The target is an Rrf2 family transcriptional regulator from Acetobacteraceae. Its site is a largely nonpolar helical surface, flanked by charged side chains and by residues near the amino terminus.

The target sequence: MQGLRDRTVTAIFIMLDIAFHGMHGNTVSATEIARRSGMARRGIEPLLQVLSRSGLLAGVRGPHGGYRLGHPAREILLSDIHQAIVTRHDRMERRNGPLFNTVIRPFLNQMEGMLEREYRKVTLDELVRQAESHGLPRPERPVAQVAGFSI

The starting binder, a helical minibinder of 70 residues: MTPAERAARRAELLRRKAGLAGEVMILLDAFDESPNDAARQAEIMRVGYRVIRQIQAVQRQLDQLAREAQ

Every structure and every change in binding described here is computed, and none is measured. Each design is compared with the parent sequence, meaning the best so far, and replacements are dropped unless they are said to carry forward.

What happens with methionine in place of the binder's Tyr49, which rests on target Phe107 and Gln110 from the second helix?

The design underperforms badly in silico. Met49 reaches Phe107 but not Gln110, and binder Phe31 and Met25 lose touch with target Phe107 and Val9, respectively. A flexible chain probably covers this patch less well than a broad ring.

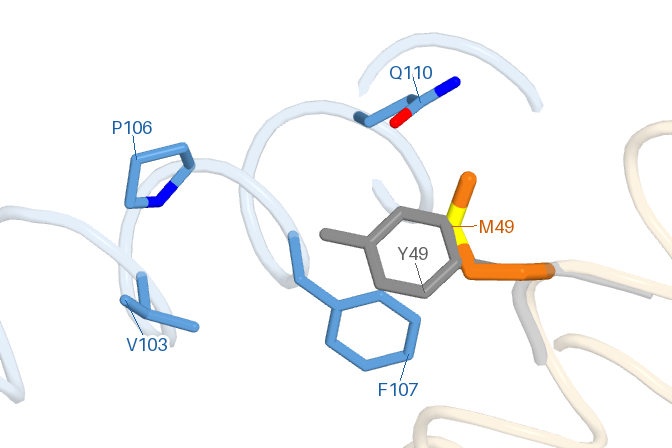
Methionine in place of Tyr49 near target Phe107 and Gln110, with the old side chain gray, the new one orange and target residues blue. These views use one predicted model apiece and draw its polar contacts as dashes; the text counts only contacts that most of the models share.

How does glutamine in place of Tyr49 fare against the same target pair, Phe107 and Gln110?

It is far inferior by the score, and the same contacts disappear. Since polar and nonpolar chains fare alike, the likely loss is tyrosine's size and aromatic shape.

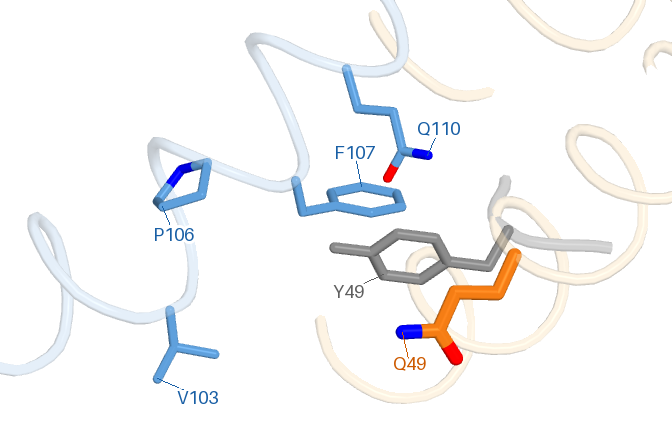
Glutamine in place of Tyr49, beside target Phe107 and Gln110.

What comes of methionine in place of Leu14, isoleucine in place of Met25 and proline in place of Ile44? Leu14 has no stable partner, Met25 lies against target Asp6, Val9 and Leu115, and Ile44 grazes target Phe107.

The modelled interface deteriorates sharply, and the binder cannot be placed reliably. Proline may disrupt the second helix, but its effect is not isolated.

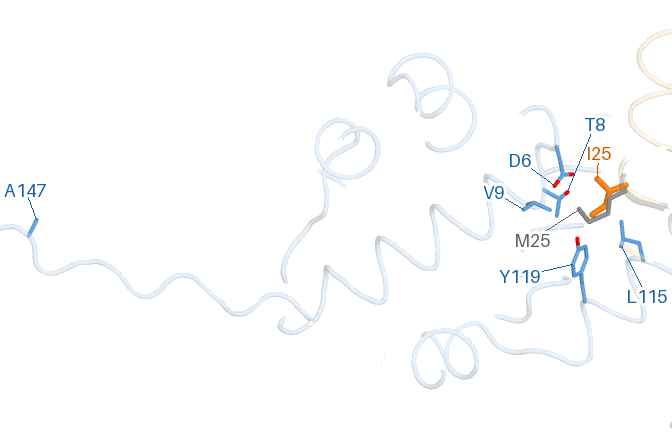
Isoleucine in place of Met25, near target Asp6, Val9 and Leu115.

What about leucine in place of Ala18, tyrosine in place of Val24 and valine in place of Ile26? Ala18 brushes target Phe149 and Ser150, Val24 sits against target Met111 and Leu115, and Ile26 makes no lasting contact.

This design is much inferior by the score, with no dependable bound arrangement. Tyrosine may be too bulky for valine's space, though either other replacement could contribute.

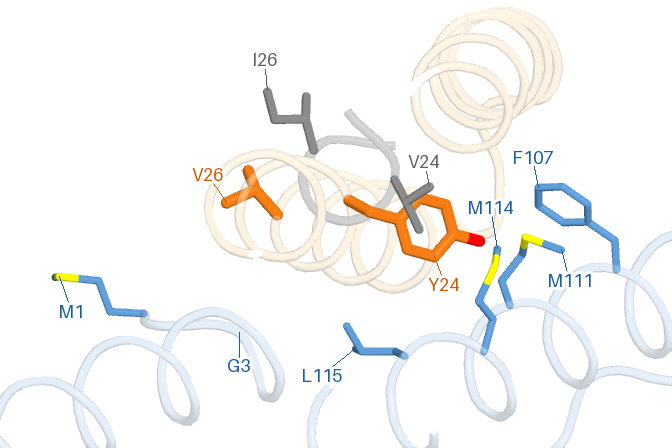
Tyrosine in place of Val24 and valine in place of Ile26, with target Met1, Gly3, Met111 and Leu115.

What is the effect of valine in place of Gly22, a first-helix residue with no consistent target partner?

The design is about level with the parent sequence in silico, and glycine stays. Valine finds no steady partner either, which may be why the added bulk matters little.

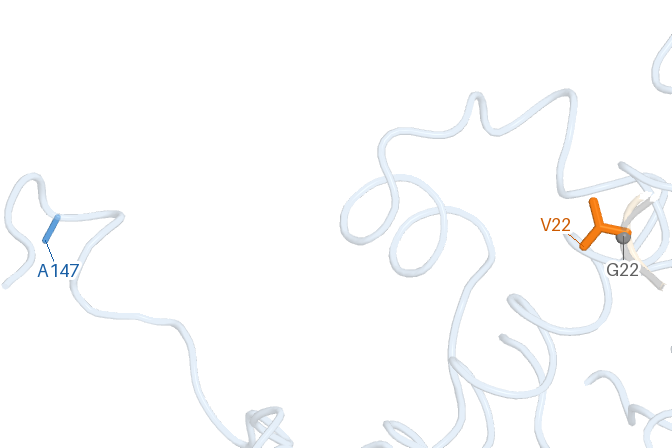
Valine in place of Gly22, with target Ala147.

What follows from glutamine in place of Leu28, which leans on target Met111 and Glu112 from the first helix?

The modelled interface deteriorates greatly, leaving the binder's position uncertain. Glutamine is close to leucine in size, so its polar amide is probably a poor match for the greasy target methionine.

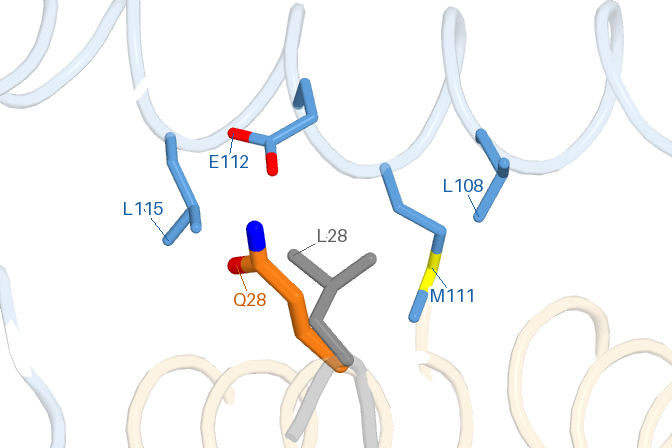
Glutamine in place of Leu28, laid onto the parent's pose beside target Met111 and Glu112.

How does the binder respond to valine in place of Met25, the first-helix residue touching target Asp6, Val9 and Leu115?

It outperforms the parent sequence in silico, and Val25 carries forward. Valine keeps Asp6 and Leu115 and trades Val9 for target Arg5, while binder Gln59 gains a hydrogen bond to target Lys121. A shorter side chain may let the helix settle better against the target's amino-terminal segment.

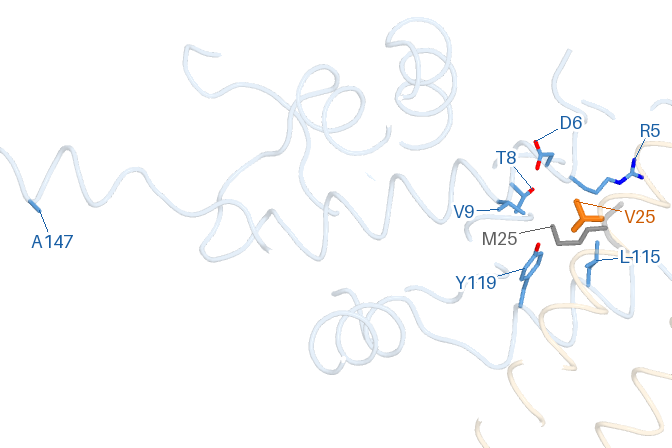
Valine in place of Met25, among target Arg5, Asp6, Val9 and Leu115.

What does alanine in place of Met45 do, where the second helix meets target Val103 and Phe107?

The design underperforms heavily in silico and has no trustworthy placement. A lone methyl group presumably cannot reach the nonpolar surface that methionine covers.

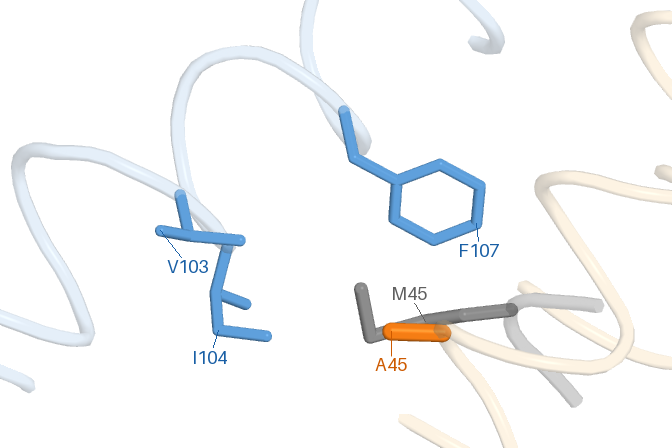
Alanine in place of Met45, with target Val103, Ile104 and Phe107.

What results from glutamate in place of Lys17, arginine in place of Val24 and asparagine in place of Gln41? Lys17 forms a salt bridge with target Glu118, Val24 touches target Met111 and Leu115, and Gln41 has no regular partner.

The result is far inferior by the score, and its docking is unresolved. Reversing a paired charge and putting a charge into a nonpolar patch are both plausible causes, but they cannot be separated here.

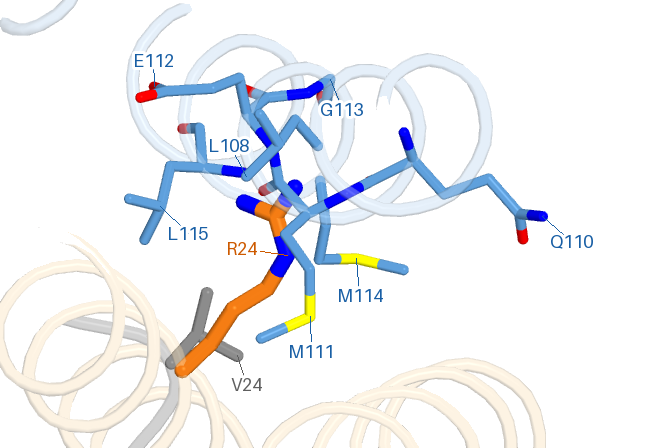
Arginine in place of Val24, laid onto the parent's pose near target Met111 and Leu115.

How does arginine in place of Leu28 fare, given that the leucine now touches target Arg5, Met111 and Glu112?

The modelled interface deteriorates severely, and no clear binding geometry emerges. Arginine could in principle pair with Glu112, but a positive charge beside Met111 and Arg5 probably costs more.

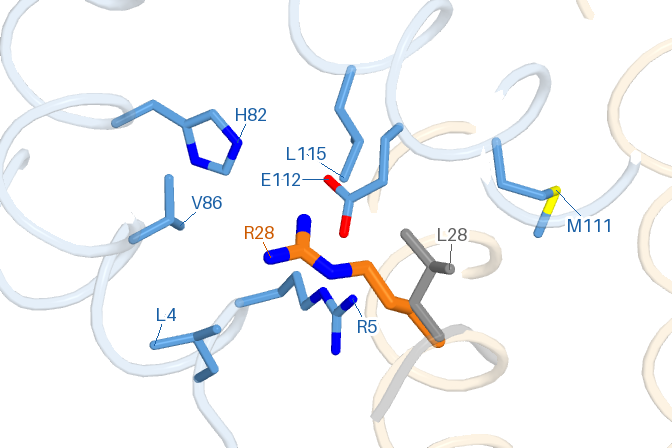
Arginine in place of Leu28, laid onto the parent's pose among target Arg5, Met111 and Glu112.

What is the effect of phenylalanine in place of Val24, glutamate in place of Leu28 and leucine in place of Gly48? On the target, Val24 meets Met111 and Leu115, Leu28 meets Arg5, Met111 and Glu112, and Gly48 skims Phe107 and Met111.

In silico the design underperforms by a wide margin, without a reliable pose. All three positions border target Met111, so crowding, buried charge or both may be responsible.

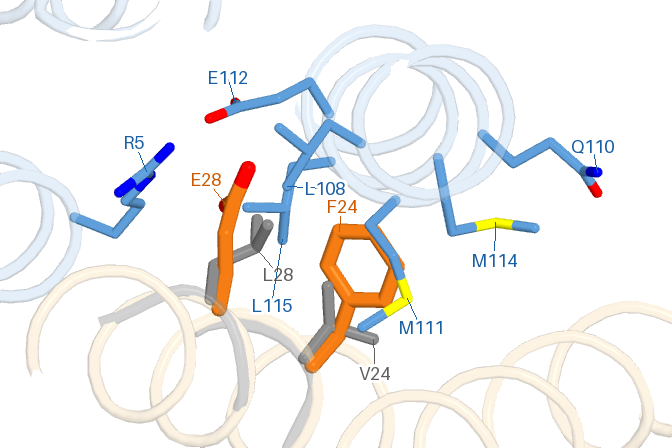
Glutamate in place of Leu28 and phenylalanine in place of Val24, laid onto the parent's pose near target Arg5, Met111 and Leu115.

What happens with isoleucine in place of Asp32, which now forms a salt bridge from the first helix to target Arg5?

The design is greatly inferior by the score, and where it sits is unclear. Isoleucine cannot pair with arginine, so the lost salt bridge is a likely cause.

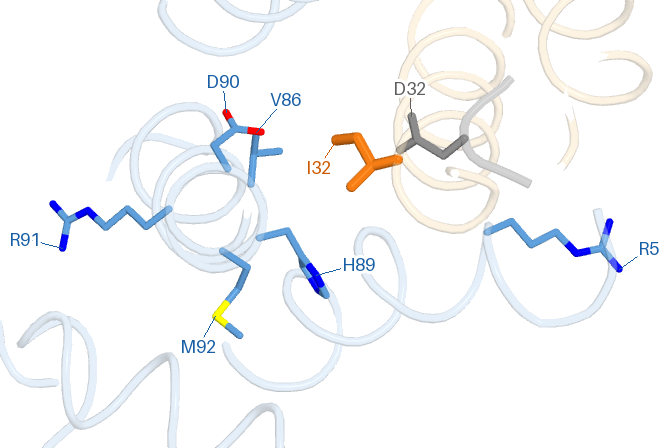
Isoleucine in place of Asp32, near target Arg5 and His89.

And histidine in place of Lys17, which pairs with target Glu118 while lying near the like charge of target Lys121?

The modelled interface deteriorates steeply, with no convincing placement. Histidine is shorter and mostly neutral, so it probably gives up the salt bridge, outweighing any relief from repulsion.

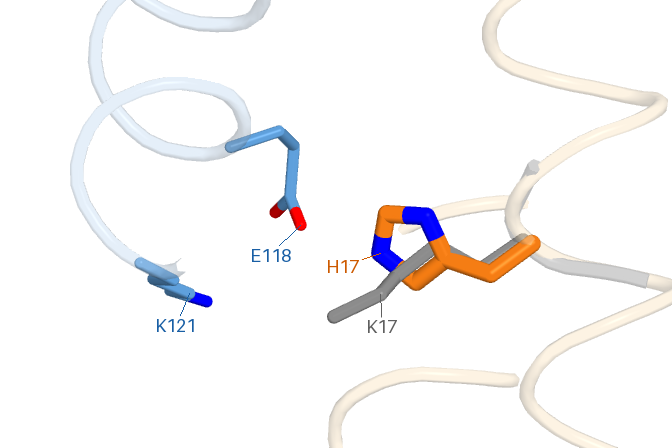
Histidine in place of Lys17, laid onto the parent's pose beside target Glu118 and Lys121.

What comes of leucine in place of Val24, methionine in place of Val25 and glutamate in place of Asp32? On the target, Val24 contacts Met111 and Leu115, Val25 contacts Arg5, Asp6 and Leu115, and Asp32 pairs with Arg5.

The combination strongly underperforms in silico. Leu24 adds target Met114, and Met25 exchanges Asp6 for target Thr8 and Tyr119, but Glu32 loses the salt bridge and only grazes target Leu4. Binder Leu28 also leaves Arg5, and binder Asp29 loses its hydrogen bond to the Asp6 backbone. Together, the longer side chains seem to loosen the modelled hold on the amino-terminal segment.

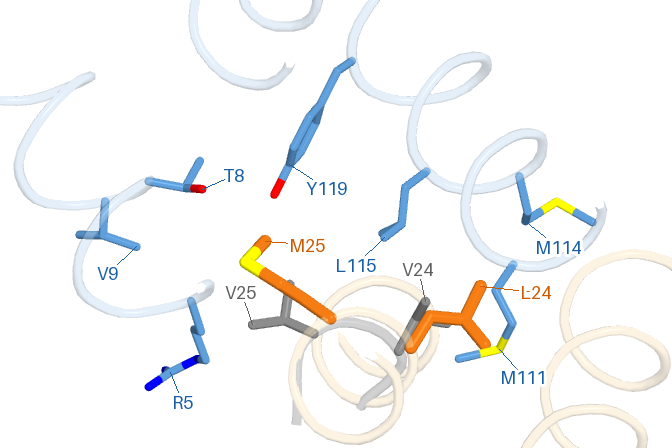
Methionine in place of Val25 and leucine in place of Val24, with target Arg5, Met114, Leu115 and Tyr119.

How does tryptophan in place of Leu28 fare against leucine's target neighbors Arg5, Met111 and Glu112?

It is far inferior by the score and cannot be positioned with confidence. Tryptophan is largely nonpolar, so its bulk is the likelier problem.

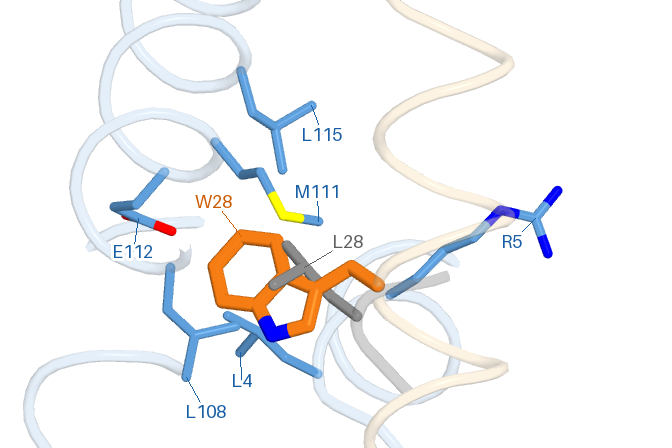
Tryptophan in place of Leu28, among target Arg5, Met111 and Glu112.

What about alanine in place of Val25, glutamate in place of Gln59 and glutamate in place of Asp63? Val25 touches target Arg5, Asp6 and Leu115; on the second helix, Gln59 hydrogen-bonds to target Lys121 and Asp63 has no steady partner.

This design is superior by the score, and all three replacements carry forward. Ala25 retains Arg5 and Leu115, and binder Met45 picks up target Ile104. Glu59 loses the hydrogen bond and lies near the like charge of target Glu118, while Glu63 remains unengaged, so their contacts do not explain the gain. The smaller residue at 25 may help, though it is not tested alone.

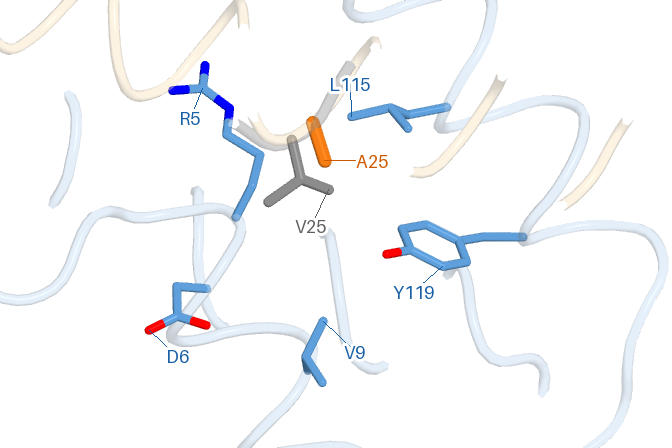
Alanine in place of Val25, near target Arg5, Asp6 and Leu115.

What follows from methionine in place of Ala25, glutamate in place of Gln56 and glutamine in place of Glu59? Ala25 rests on target Arg5 and Leu115, Gln56 has no stable contact, and Glu59 lies near target Glu118.

The modelled interface deteriorates sharply. Met25 keeps alanine's partners, while Glu56 and Gln59 merely brush target Met114 and Lys121, respectively. Binder Asp29 again loses its bond to the target Asp6 backbone, suggesting, without isolating the cause, that methionine props this region apart.

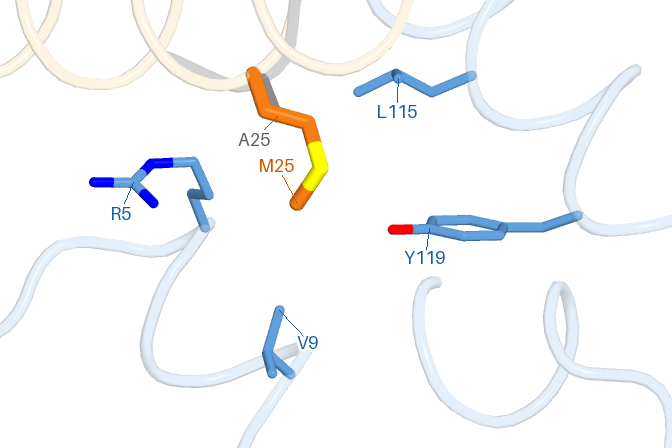
Methionine in place of Ala25, near target Arg5 and Leu115.

What results from isoleucine in place of Leu28, isoleucine in place of Tyr49 and tyrosine in place of Glu59? On the target, Leu28 touches Arg5, Met111 and Glu112, Tyr49 touches Phe107, and Glu59 neighbors Glu118.

The design underperforms badly in silico, and the binder shifts. Ile28 trades Arg5 for target Leu115, Ile49 keeps Phe107, and Tyr59 lies against target Arg117 and Glu118, hydrogen-bonding to the latter. Binder Ala25 moves from target Arg5 to Thr8, and binder Asp29 gives up target Gly3 and Leu4 for the Arg7 backbone. The new contacts apparently do not repay the disturbed ones.

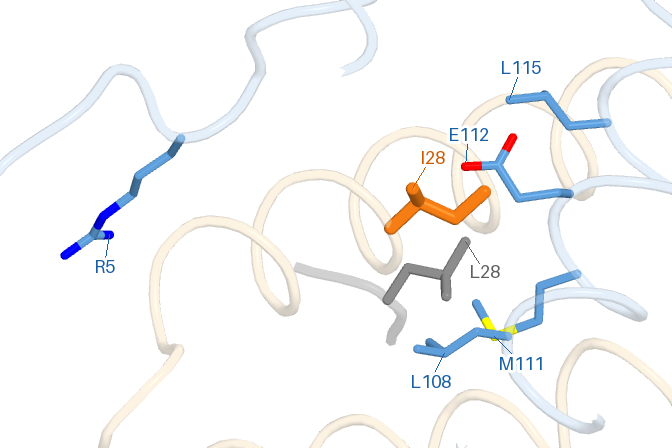
Isoleucine in place of Leu28, with target Arg5, Met111, Glu112 and Leu115.

The best design overall carries Ala25, Glu59 and Glu63. It is far superior to the start by the score, and its interface is confidently predicted.

Its sequence: MTPAERAARRAELLRRKAGLAGEVAILLDAFDESPNDAARQAEIMRVGYRVIRQIQAVERQLEQLAREAQ

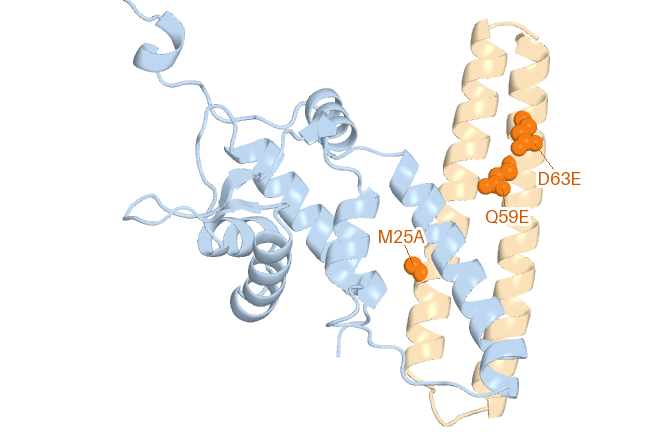
The final complex, with the target pale blue, the binder pale orange and side chains that differ from the start as orange spheres.

The predictions favor a nonpolar binder face of Val24, Leu27, Leu28, Phe31, Met45, Tyr49, Ile52 and Ile55 over the target surface from Val103 to Leu115. Within it, they prefer leucine at 28, a long nonpolar chain at 45 and an aromatic ring at 49, with a small residue alongside at 25. They also favor polar anchors at the edges: binder Lys17 against target Glu118, and binder Asp29 and Asp32 against target Arg5, with Asp29 also bonding to the nearby backbone. They argue against polarity or great bulk at 28, long side chains at 25, and removing the charges at 17 and 32. Larger residues at 24 also look unfavorable, though that evidence comes only from combined replacements.